# A minibinder against a Methylobacterium DUF1488 protein

Our starting design is a helical minibinder of 86 residues that lays its third and fourth helices across the strands and loops of its target, a DUF1488 domain-containing protein from Methylobacterium. Every structure and binding outcome here is a computer prediction, not a measurement.

The target: MPLERYLDGGAHILPADDSLIRFAMTNGQRVIAVEVPVPVLRQQFGGGADLAPLELFARNQAVIEAAASQAYDRTETPNDLLDLGAEDFDTRPASAKL

The starting binder: MSEERIEELIEAAKELVRDEEGRRLLQALLELMEGMKSEEGERDFGAELFALEERVAKYFEENNNKSASELYPILEALREEYARRQ

Computed backbone of the complex, before any changes:
């Protein structure tokens, strides 16, 4: 089952590590927590240090969710926690980056 | 093993968390722990854990970092216990 947006929760910054954003998606049966480093988002989508991490996430939410869904299909997700990295965004067309 | 750690963290937090929202969060964390211990199979503990993580994060950002600092180790321990039970 591909991941879909989880409507009953929003993204948040981890209190113990403010470089991480955690959000939720669902496979229709369970809630999957997804974690993504803020530096990875800044590398992929830009945004200066002045752009709040949650705003950077919100502006790019659909693309981030698509990356999470593809990573979920490629990877086992033990404990219902999916860690995204820069490699999970490499499937974008190169022309979209240039 | 992690159940004993969770109980110790909750007891320590009871001494320090004094505001009403922080106490409500602590109570919700206790109830999640008790639900996992009694193996209530109809509950989606992953969804409940995420909801509490979000609530604690909002509490941290809006209120008193000191009180939220006492709640976060409990969340980490609960995530570890949830993982162990999968």
């Amino acid at each position: 089952m591909p991941l879909e947006r989880y409507l009953d929760g929003g993204a948040h910054i981890l209190p113990a590590d403010d470089s991480l954003i955690r959000f939720a998606m669902t496979n229709g049966q369970r809630v999957i927590a997804v974690e993504v480093p803020v530096p990875v988002l800044r590398q992929q989508f830009g945004g200066g240090a002045d752009l709040a991490p949650l705003e950077l996430f919100a502006r790019n939410q659909a693309v981030i969710e698509a990356a999470a869904s593809q990573a979920y299909d490629r990877t086992e997700t033990p404990n219902d926690l999916l860690d995204l990295g820069a490699e999970d965004f490499d499937t974008r067309p190169a022309s979209a980056k240039l | 093993m992690s159940e004993e750690r969770i109980e110790e963290l909750i007891e320590a937090a009871k001494e320090l968390v004094r505001d009403e929202e922080g106490r409500r969060l602590l109570q919700a964390l206790l109830e999640l722990m008790e639900g996992m211990k009694s193996e209530e199979g109809e509950r989606d503990f992953g969804a409940e854990l995420f909801a509490l993580e979000e609530r604690v994060a909002k509490y941290f950002e809006e209120n008193n970092n000191k009180s939220a600092s006492e709640l976060y180790p409990i969340l980490e321990a609960l995530r570890e216990e949830y993982a162990r039970r999968q």

On binder helix 3, Phe50 rests against the target's Gly9, His12, Arg22, Phe23 and Ala24, while Glu53 pairs with Arg22. Binder Ala57, Phe60 and Tyr72 gather around target Pro15, and the end of helix 4 reaches target Asn79 and Asp80. Each mutant is made from the best design so far, the incumbent.

## Helix 3 and the target's Arg22

We begin with F50M+E53G+Q86M. Binder Phe50 covers the patch around target Phe23, Glu53 makes the salt bridge to target Arg22, and Gln86 grazes target Asn79. The mutant underperforms badly in silico, and no reliable pose emerges. Losing a ring and a charge while putting glycine in a helix could all contribute.

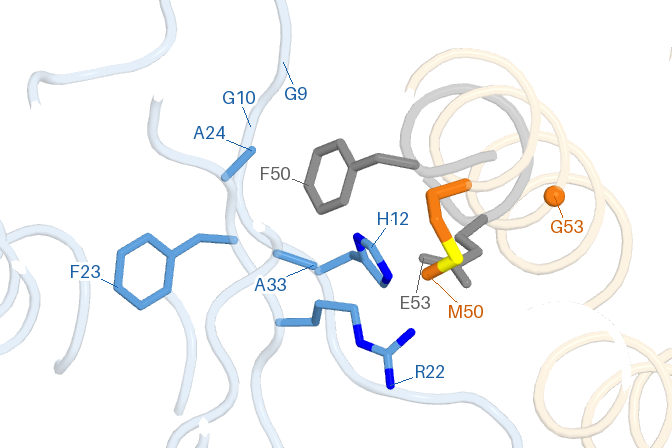
F50M+E53G laid onto the earlier pose near target His12, Arg22 and Phe23, with old side chains gray, new ones orange and target residues blue. These views use one predicted model apiece and draw its polar contacts as dashes; some don't hold up in repeat predictions, and the text doesn't count them.

In E53Q+E54Y+A83V, the salt bridge is again involved, along with binder Glu54, which hydrogen-bonds to the backbone of target Gly10, and Ala83, which touches target Asn79. This one underperforms in silico. Its placement is uncertain, and the missing charge at 53 is one possible cause.

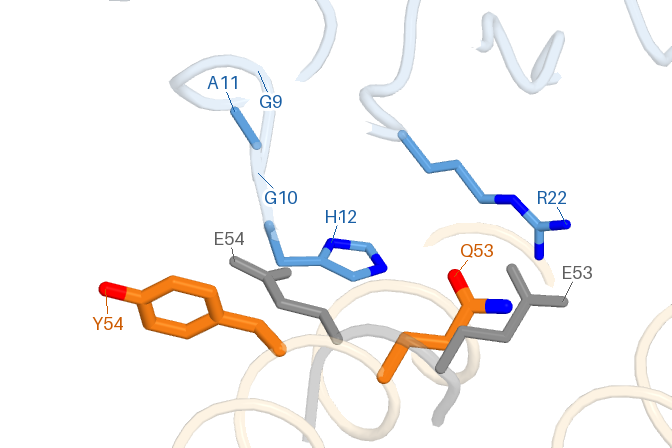
E53Q+E54Y beside target Gly9, Gly10, His12 and Arg22.

E54Q+R79H changes that same Glu54 and binder Arg79, which sits close to the like charge of target Arg22. In silico it underperforms by a wide margin, with no settled pose. Easing a repulsion sounds helpful, but the arginine may offer something histidine cannot.

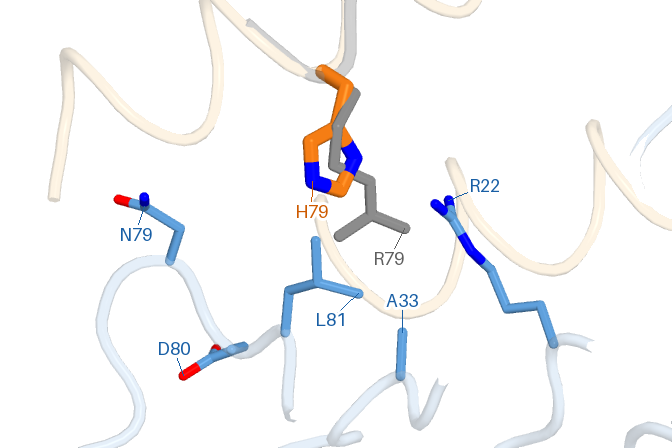
R79H superimposed on the earlier pose, near target Arg22, Asn79 and Asp80.

## Around the target's Pro15, and out to helix 1

Now take F60Y+S69K. Binder Phe60 leans on target Pro15, while Ser69 has no lasting contact. The pair outperforms the start in silico and becomes the incumbent. Tyr60 still meets the proline and Lys69 finds no steady partner, so the contacts leave the gain unexplained.

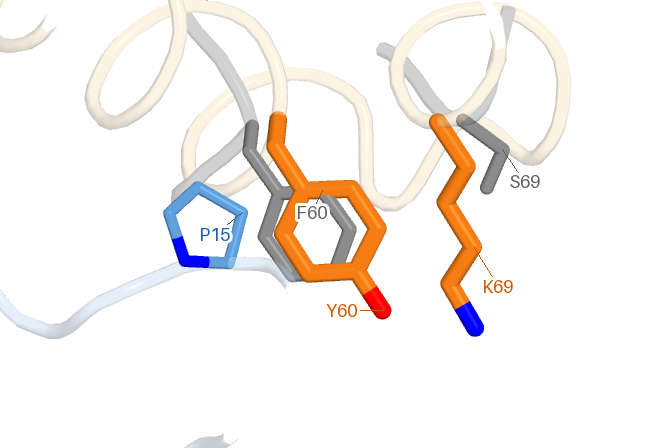
F60Y+S69K with target Pro15.

A57L+Y82L replaces binder Ala57, tucked against target His12 and Pro15, and Tyr82, hydrogen-bonded to target Asp80. It underperforms heavily in silico and cannot be placed with confidence. Leucine may be too large for position 57, though the lost hydroxyl at 82 could also matter.

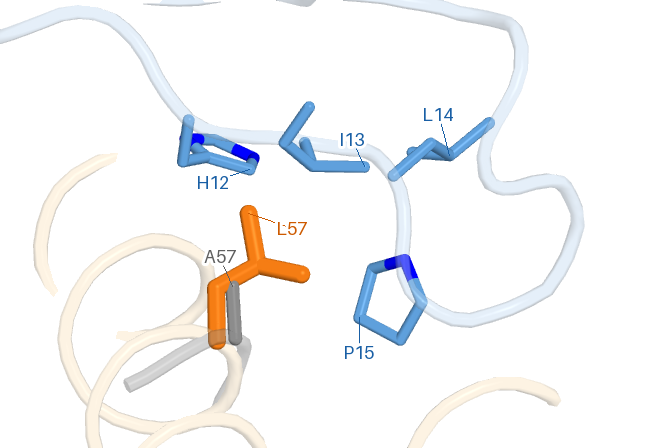
A57L overlaid on the earlier pose, beside target His12 through Pro15.

A12E is a lone swap on binder helix 1, where the alanine makes no steady target contact. It outperforms the incumbent in silico and is kept. Glu12 has no steady partner either, but binder Glu80 now meets target Asn79. The effect is presumably indirect, perhaps through overall charge or helix positioning.

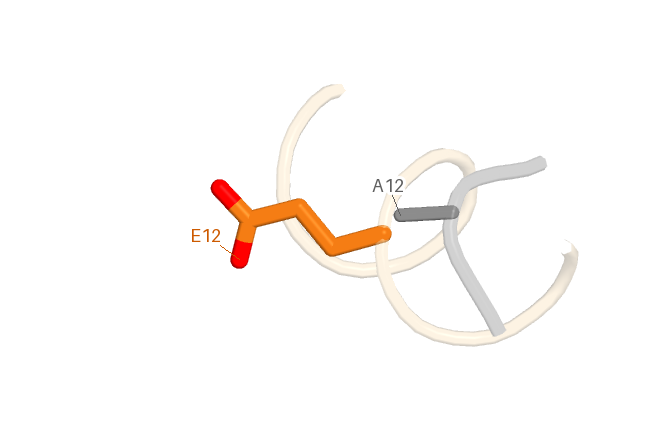
A12E, with no target residue near enough to draw.

With A57W+K69W, tryptophans replace the alanine facing target His12 and Pro15 and the lysine that now brushes target Pro15 and Ala16. The mutant underperforms sharply in silico, without a dependable pose. Crowding at 57 would explain both this and the leucine result.

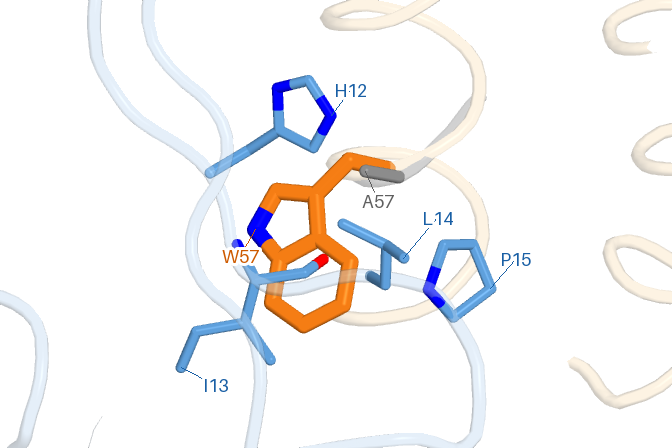
A57W set onto the earlier pose, against target His12 through Pro15.

Y60F+Y72M alters two binder tyrosines that touch target Pro15. By now Tyr72 also lies against target Leu14 and hydrogen-bonds to His12 and Arg22. We see it underperform greatly in silico. Phe60 still reaches the proline, but Met72 keeps only that contact, and binder Glu54 loses its bond to target Gly10. Removing the ring and hydroxyl at 72 is the likelier cause.

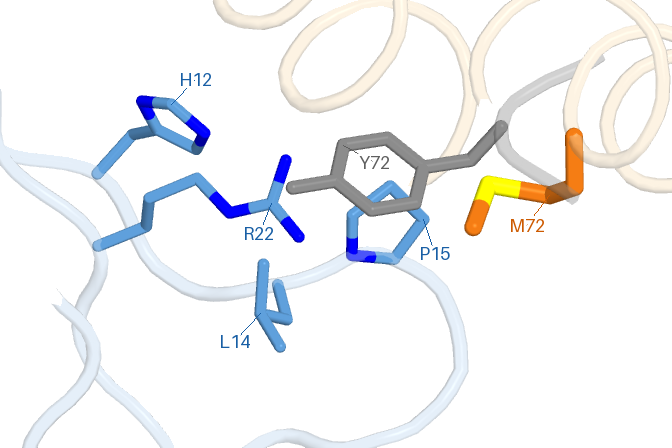
Y72M among target His12, Leu14, Pro15 and Arg22.

## The target's Arg22 and glycine loop

E76D+R79K preserves both charges. In the incumbent, binder Glu76 forms a salt bridge with target Arg22, and Arg79 lies near that arginine and against target Asn79. The mutant underperforms severely in silico, and its pose is unresolved. Side-chain reach or shape apparently matters at one or both positions.

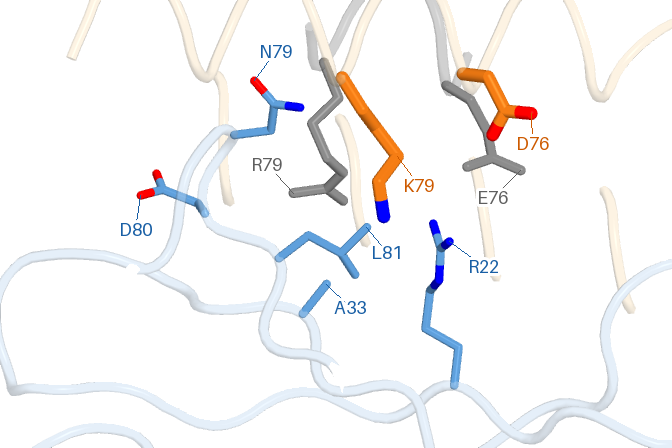
E76D+R79K laid over the earlier pose, near target Arg22, Asn79 and Asp80.

Next comes E42R+E54Q. Binder Glu42 has no regular partner, while Glu54 lies on target Gly9 and Gly10. In silico this mutant outperforms the incumbent, and both swaps carry forward. Gln54 hydrogen-bonds to the backbone of target Asp8 and Gly10, and binder Arg79 to that of target Asp80, although binder Glu80 eases off target Asn79. A neutral amide may suit this loop, since it both donates and accepts hydrogen bonds. Suspicion for the earlier E54Q+R79H result now falls on the histidine.

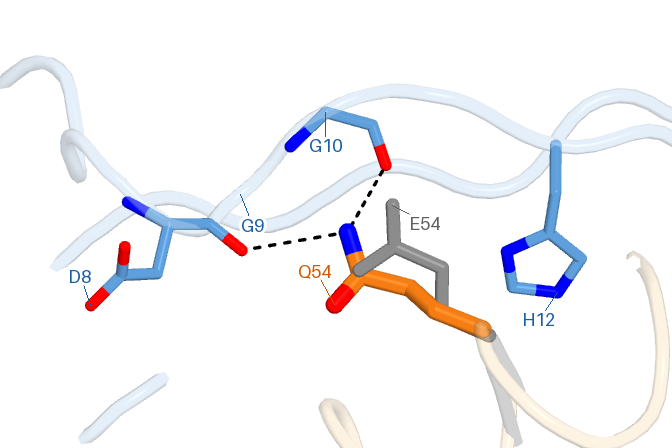
E54Q beside target Asp8, Gly9, Gly10 and His12.

## The target's Val31 edge, its His12 and the binder's body

In A47K+Y82F, binder Ala47 only skims target Tyr6 and Val31, and Tyr82 now only skims target Asp80. The mutant outperforms in silico and takes over. Lys47 remains a light contact, Phe82 has no steady one, and binder Tyr72 gains packing against target His12. These small shifts do not clearly explain the gain.

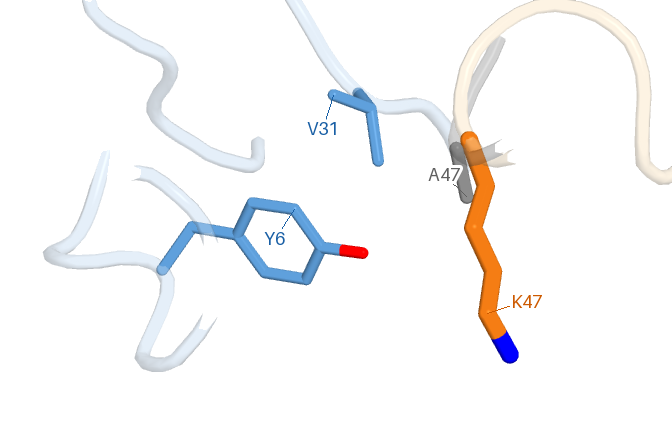
A47K near target Tyr6 and Val31.

G46D+A68L+Y72M changes binder Gly46, lightly touching target Val31, Ala68, lightly touching target Pro15, and Tyr72, bonded to target His12 and Arg22. It underperforms by a long way in silico. Asp46 gains a hydrogen bond to the Val31 backbone, Leu68 has no stable contact, and Met72 again holds only Pro15. Two large losses sharing Y72M implicate that swap, though neither isolates it.

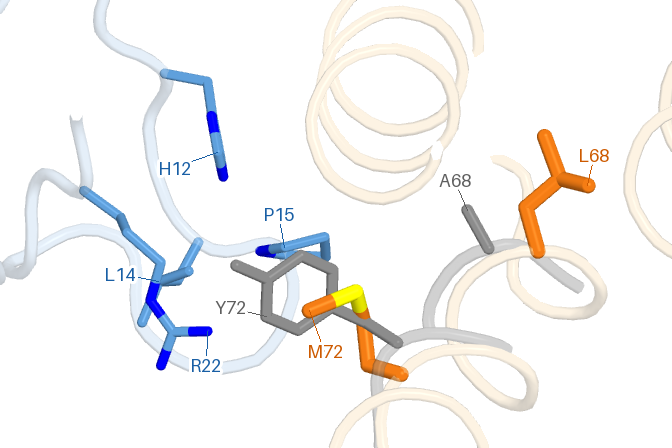
A68L+Y72M with target His12, Leu14, Pro15 and Arg22.

S2T+L30V involves binder helices 1 and 2, at positions with no steady hold on the target. It roughly matches the incumbent in silico and is not kept. Neither new residue engages the target, which probably explains why.

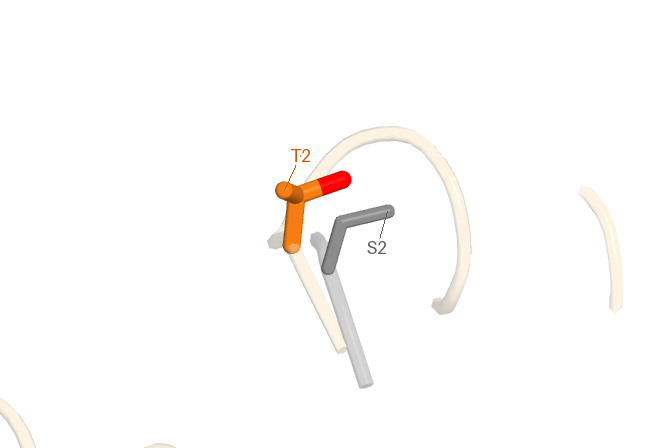
S2T, with no target residue within drawing range.

What about Q54Y+A57Q? Binder Gln54 bonds to the backbone of target Asp8 and Gly10, and Ala57 sits against target His12 and Pro15. In silico the mutant underperforms drastically, with no trustworthy pose. Every larger residue tried at 57 accompanies a loss, as does tyrosine at 54 both times, so bulk at either site may be responsible.

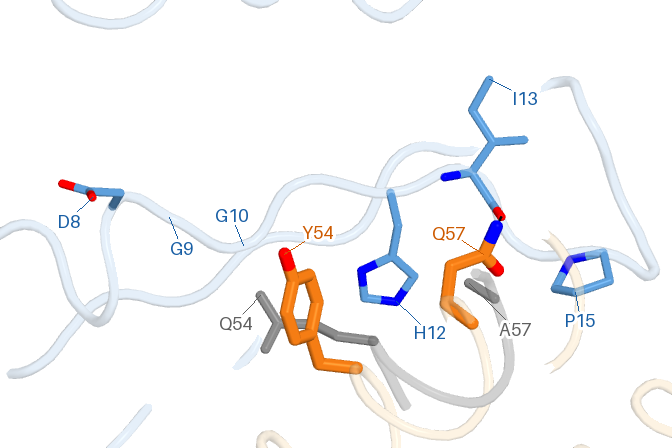
Q54Y+A57Q near target Asp8, Gly10, His12 and Pro15.

K47M+E80Q swaps two glancing contacts, binder Lys47 by target Tyr6 and Val31, and binder Glu80 by target Asn79. It underperforms steeply in silico. Met47 settles on Tyr6 and Gln80 on Asn79, but binder Gln54 trades its backbone bonds for target His12, and Phe50 leaves target Gly9. Closer packing at the edges may pull the binder off the glycine loop.

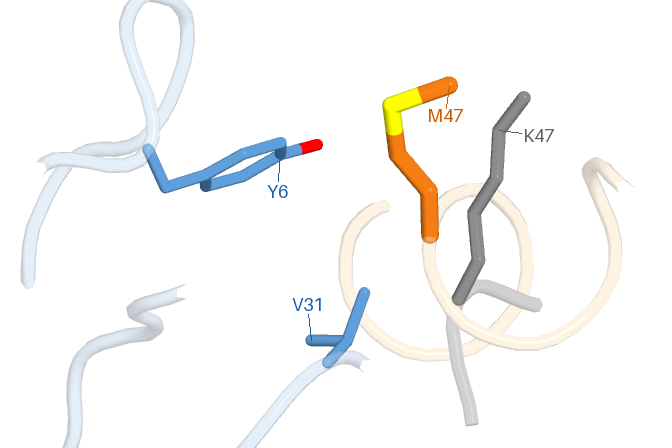
K47M next to target Tyr6 and Val31.

## The target's Asn79 and Asp80

L30V+F82Y changes two binder residues that lack steady target contacts. The result is about level in silico, so the incumbent stays. Val30 has no partner and Tyr82 merely brushes target Asp80, suggesting the hydroxyl adds little here.

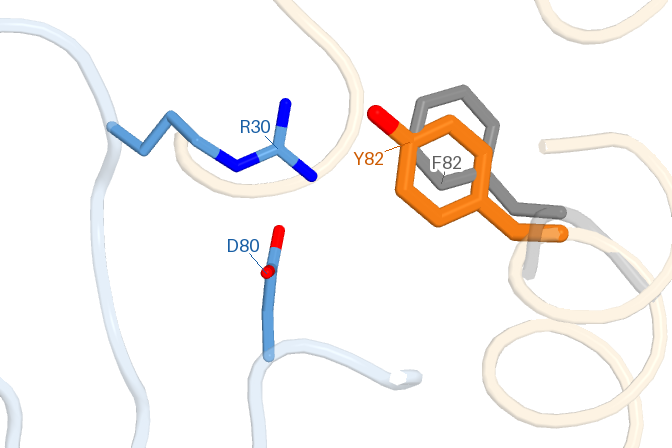
F82Y near target Arg30 and Asp80.

E76D+E80A shortens binder Glu76, paired with target Arg22 but near target Glu35, and binder Glu80, which grazes target Asn79. In silico it performs much like the incumbent, which we keep. Asp76 retains the salt bridge and Ala80 the light touch. That points to lysine at 79 as the likelier problem in E76D+R79K, although the background differs.

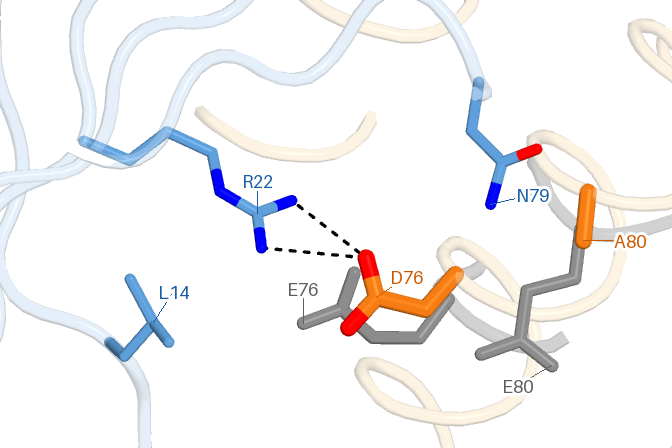
E76D+E80A with target Leu14, Arg22 and Asn79.

L29I+L49A+F82Y changes residues on binder helices 2, 3 and 4, none in steady contact with the target. The mutant outperforms in silico and becomes the incumbent. Ile29 and Ala49 stay out of the interface, but Tyr82 now lies against target Asn79 and hydrogen-bonds to Asp80, which the backbone of binder Gly46 also reaches. Binder Lys47 and Glu53 gain packing on target Val31 and Arg22 respectively, while Arg79 loses its packing on target Asn79. Since F82Y made little difference alongside L30V, the other swaps may adjust how the helices sit.

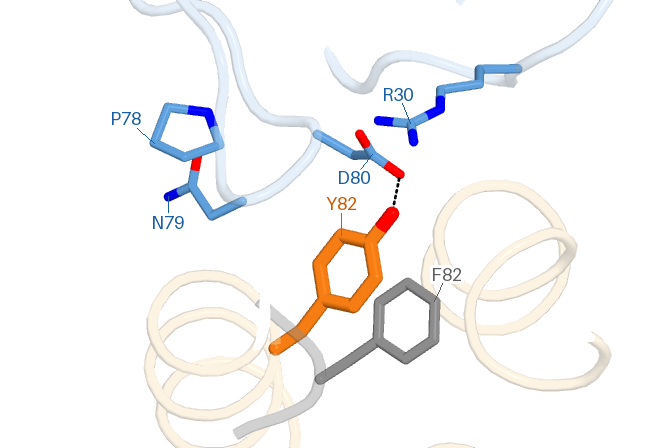
F82Y beside target Arg30, Pro78, Asn79 and Asp80.

## The whole interface

That mutant is our best design, and it far outperforms the start in silico. It carries A12E+L29I+E42R+A47K+L49A+E54Q+F60Y+S69K, with the original tyrosine back at 82.

Its sequence: MSEERIEELIEEAKELVRDEEGRRLLQAILELMEGMKSEEGRRDFGKEAFALEQRVAKYYEENNNKSAKELYPILEALREEYARRQ

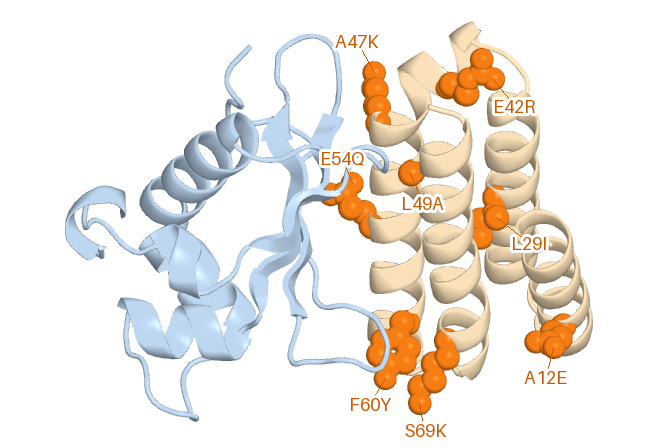
The final complex, with the target pale blue, the binder pale orange and side chains that differ from the start as orange spheres.

So what does this target want? Most swaps came in groups, so we are inferring, but the predictions favor an aromatic centre: binder Phe50 on the patch around target Phe23, Tyr60 on target Pro15, and Tyr72 spanning target His12, Leu14, Pro15 and Arg22. They favor acidic partners for that arginine, with glutamate at binder position 53 and either glutamate or aspartate at 76.

At the loops, they favor hydrogen bonds: binder Gln54 to the backbone of target Asp8 and Gly10, Arg79 to the backbone of target Asn79 and Asp80, and Tyr82 to Asp80 when it can reach. Lysine at binder position 47 sits well by target Val31, and positions outside the interface are worth exploring too.

For predicted binding, avoid enlarging binder Ala57, putting tyrosine at 54 or methionine at 72, replacing Arg79, or gaining edge contacts at the expense of the target's glycine loop.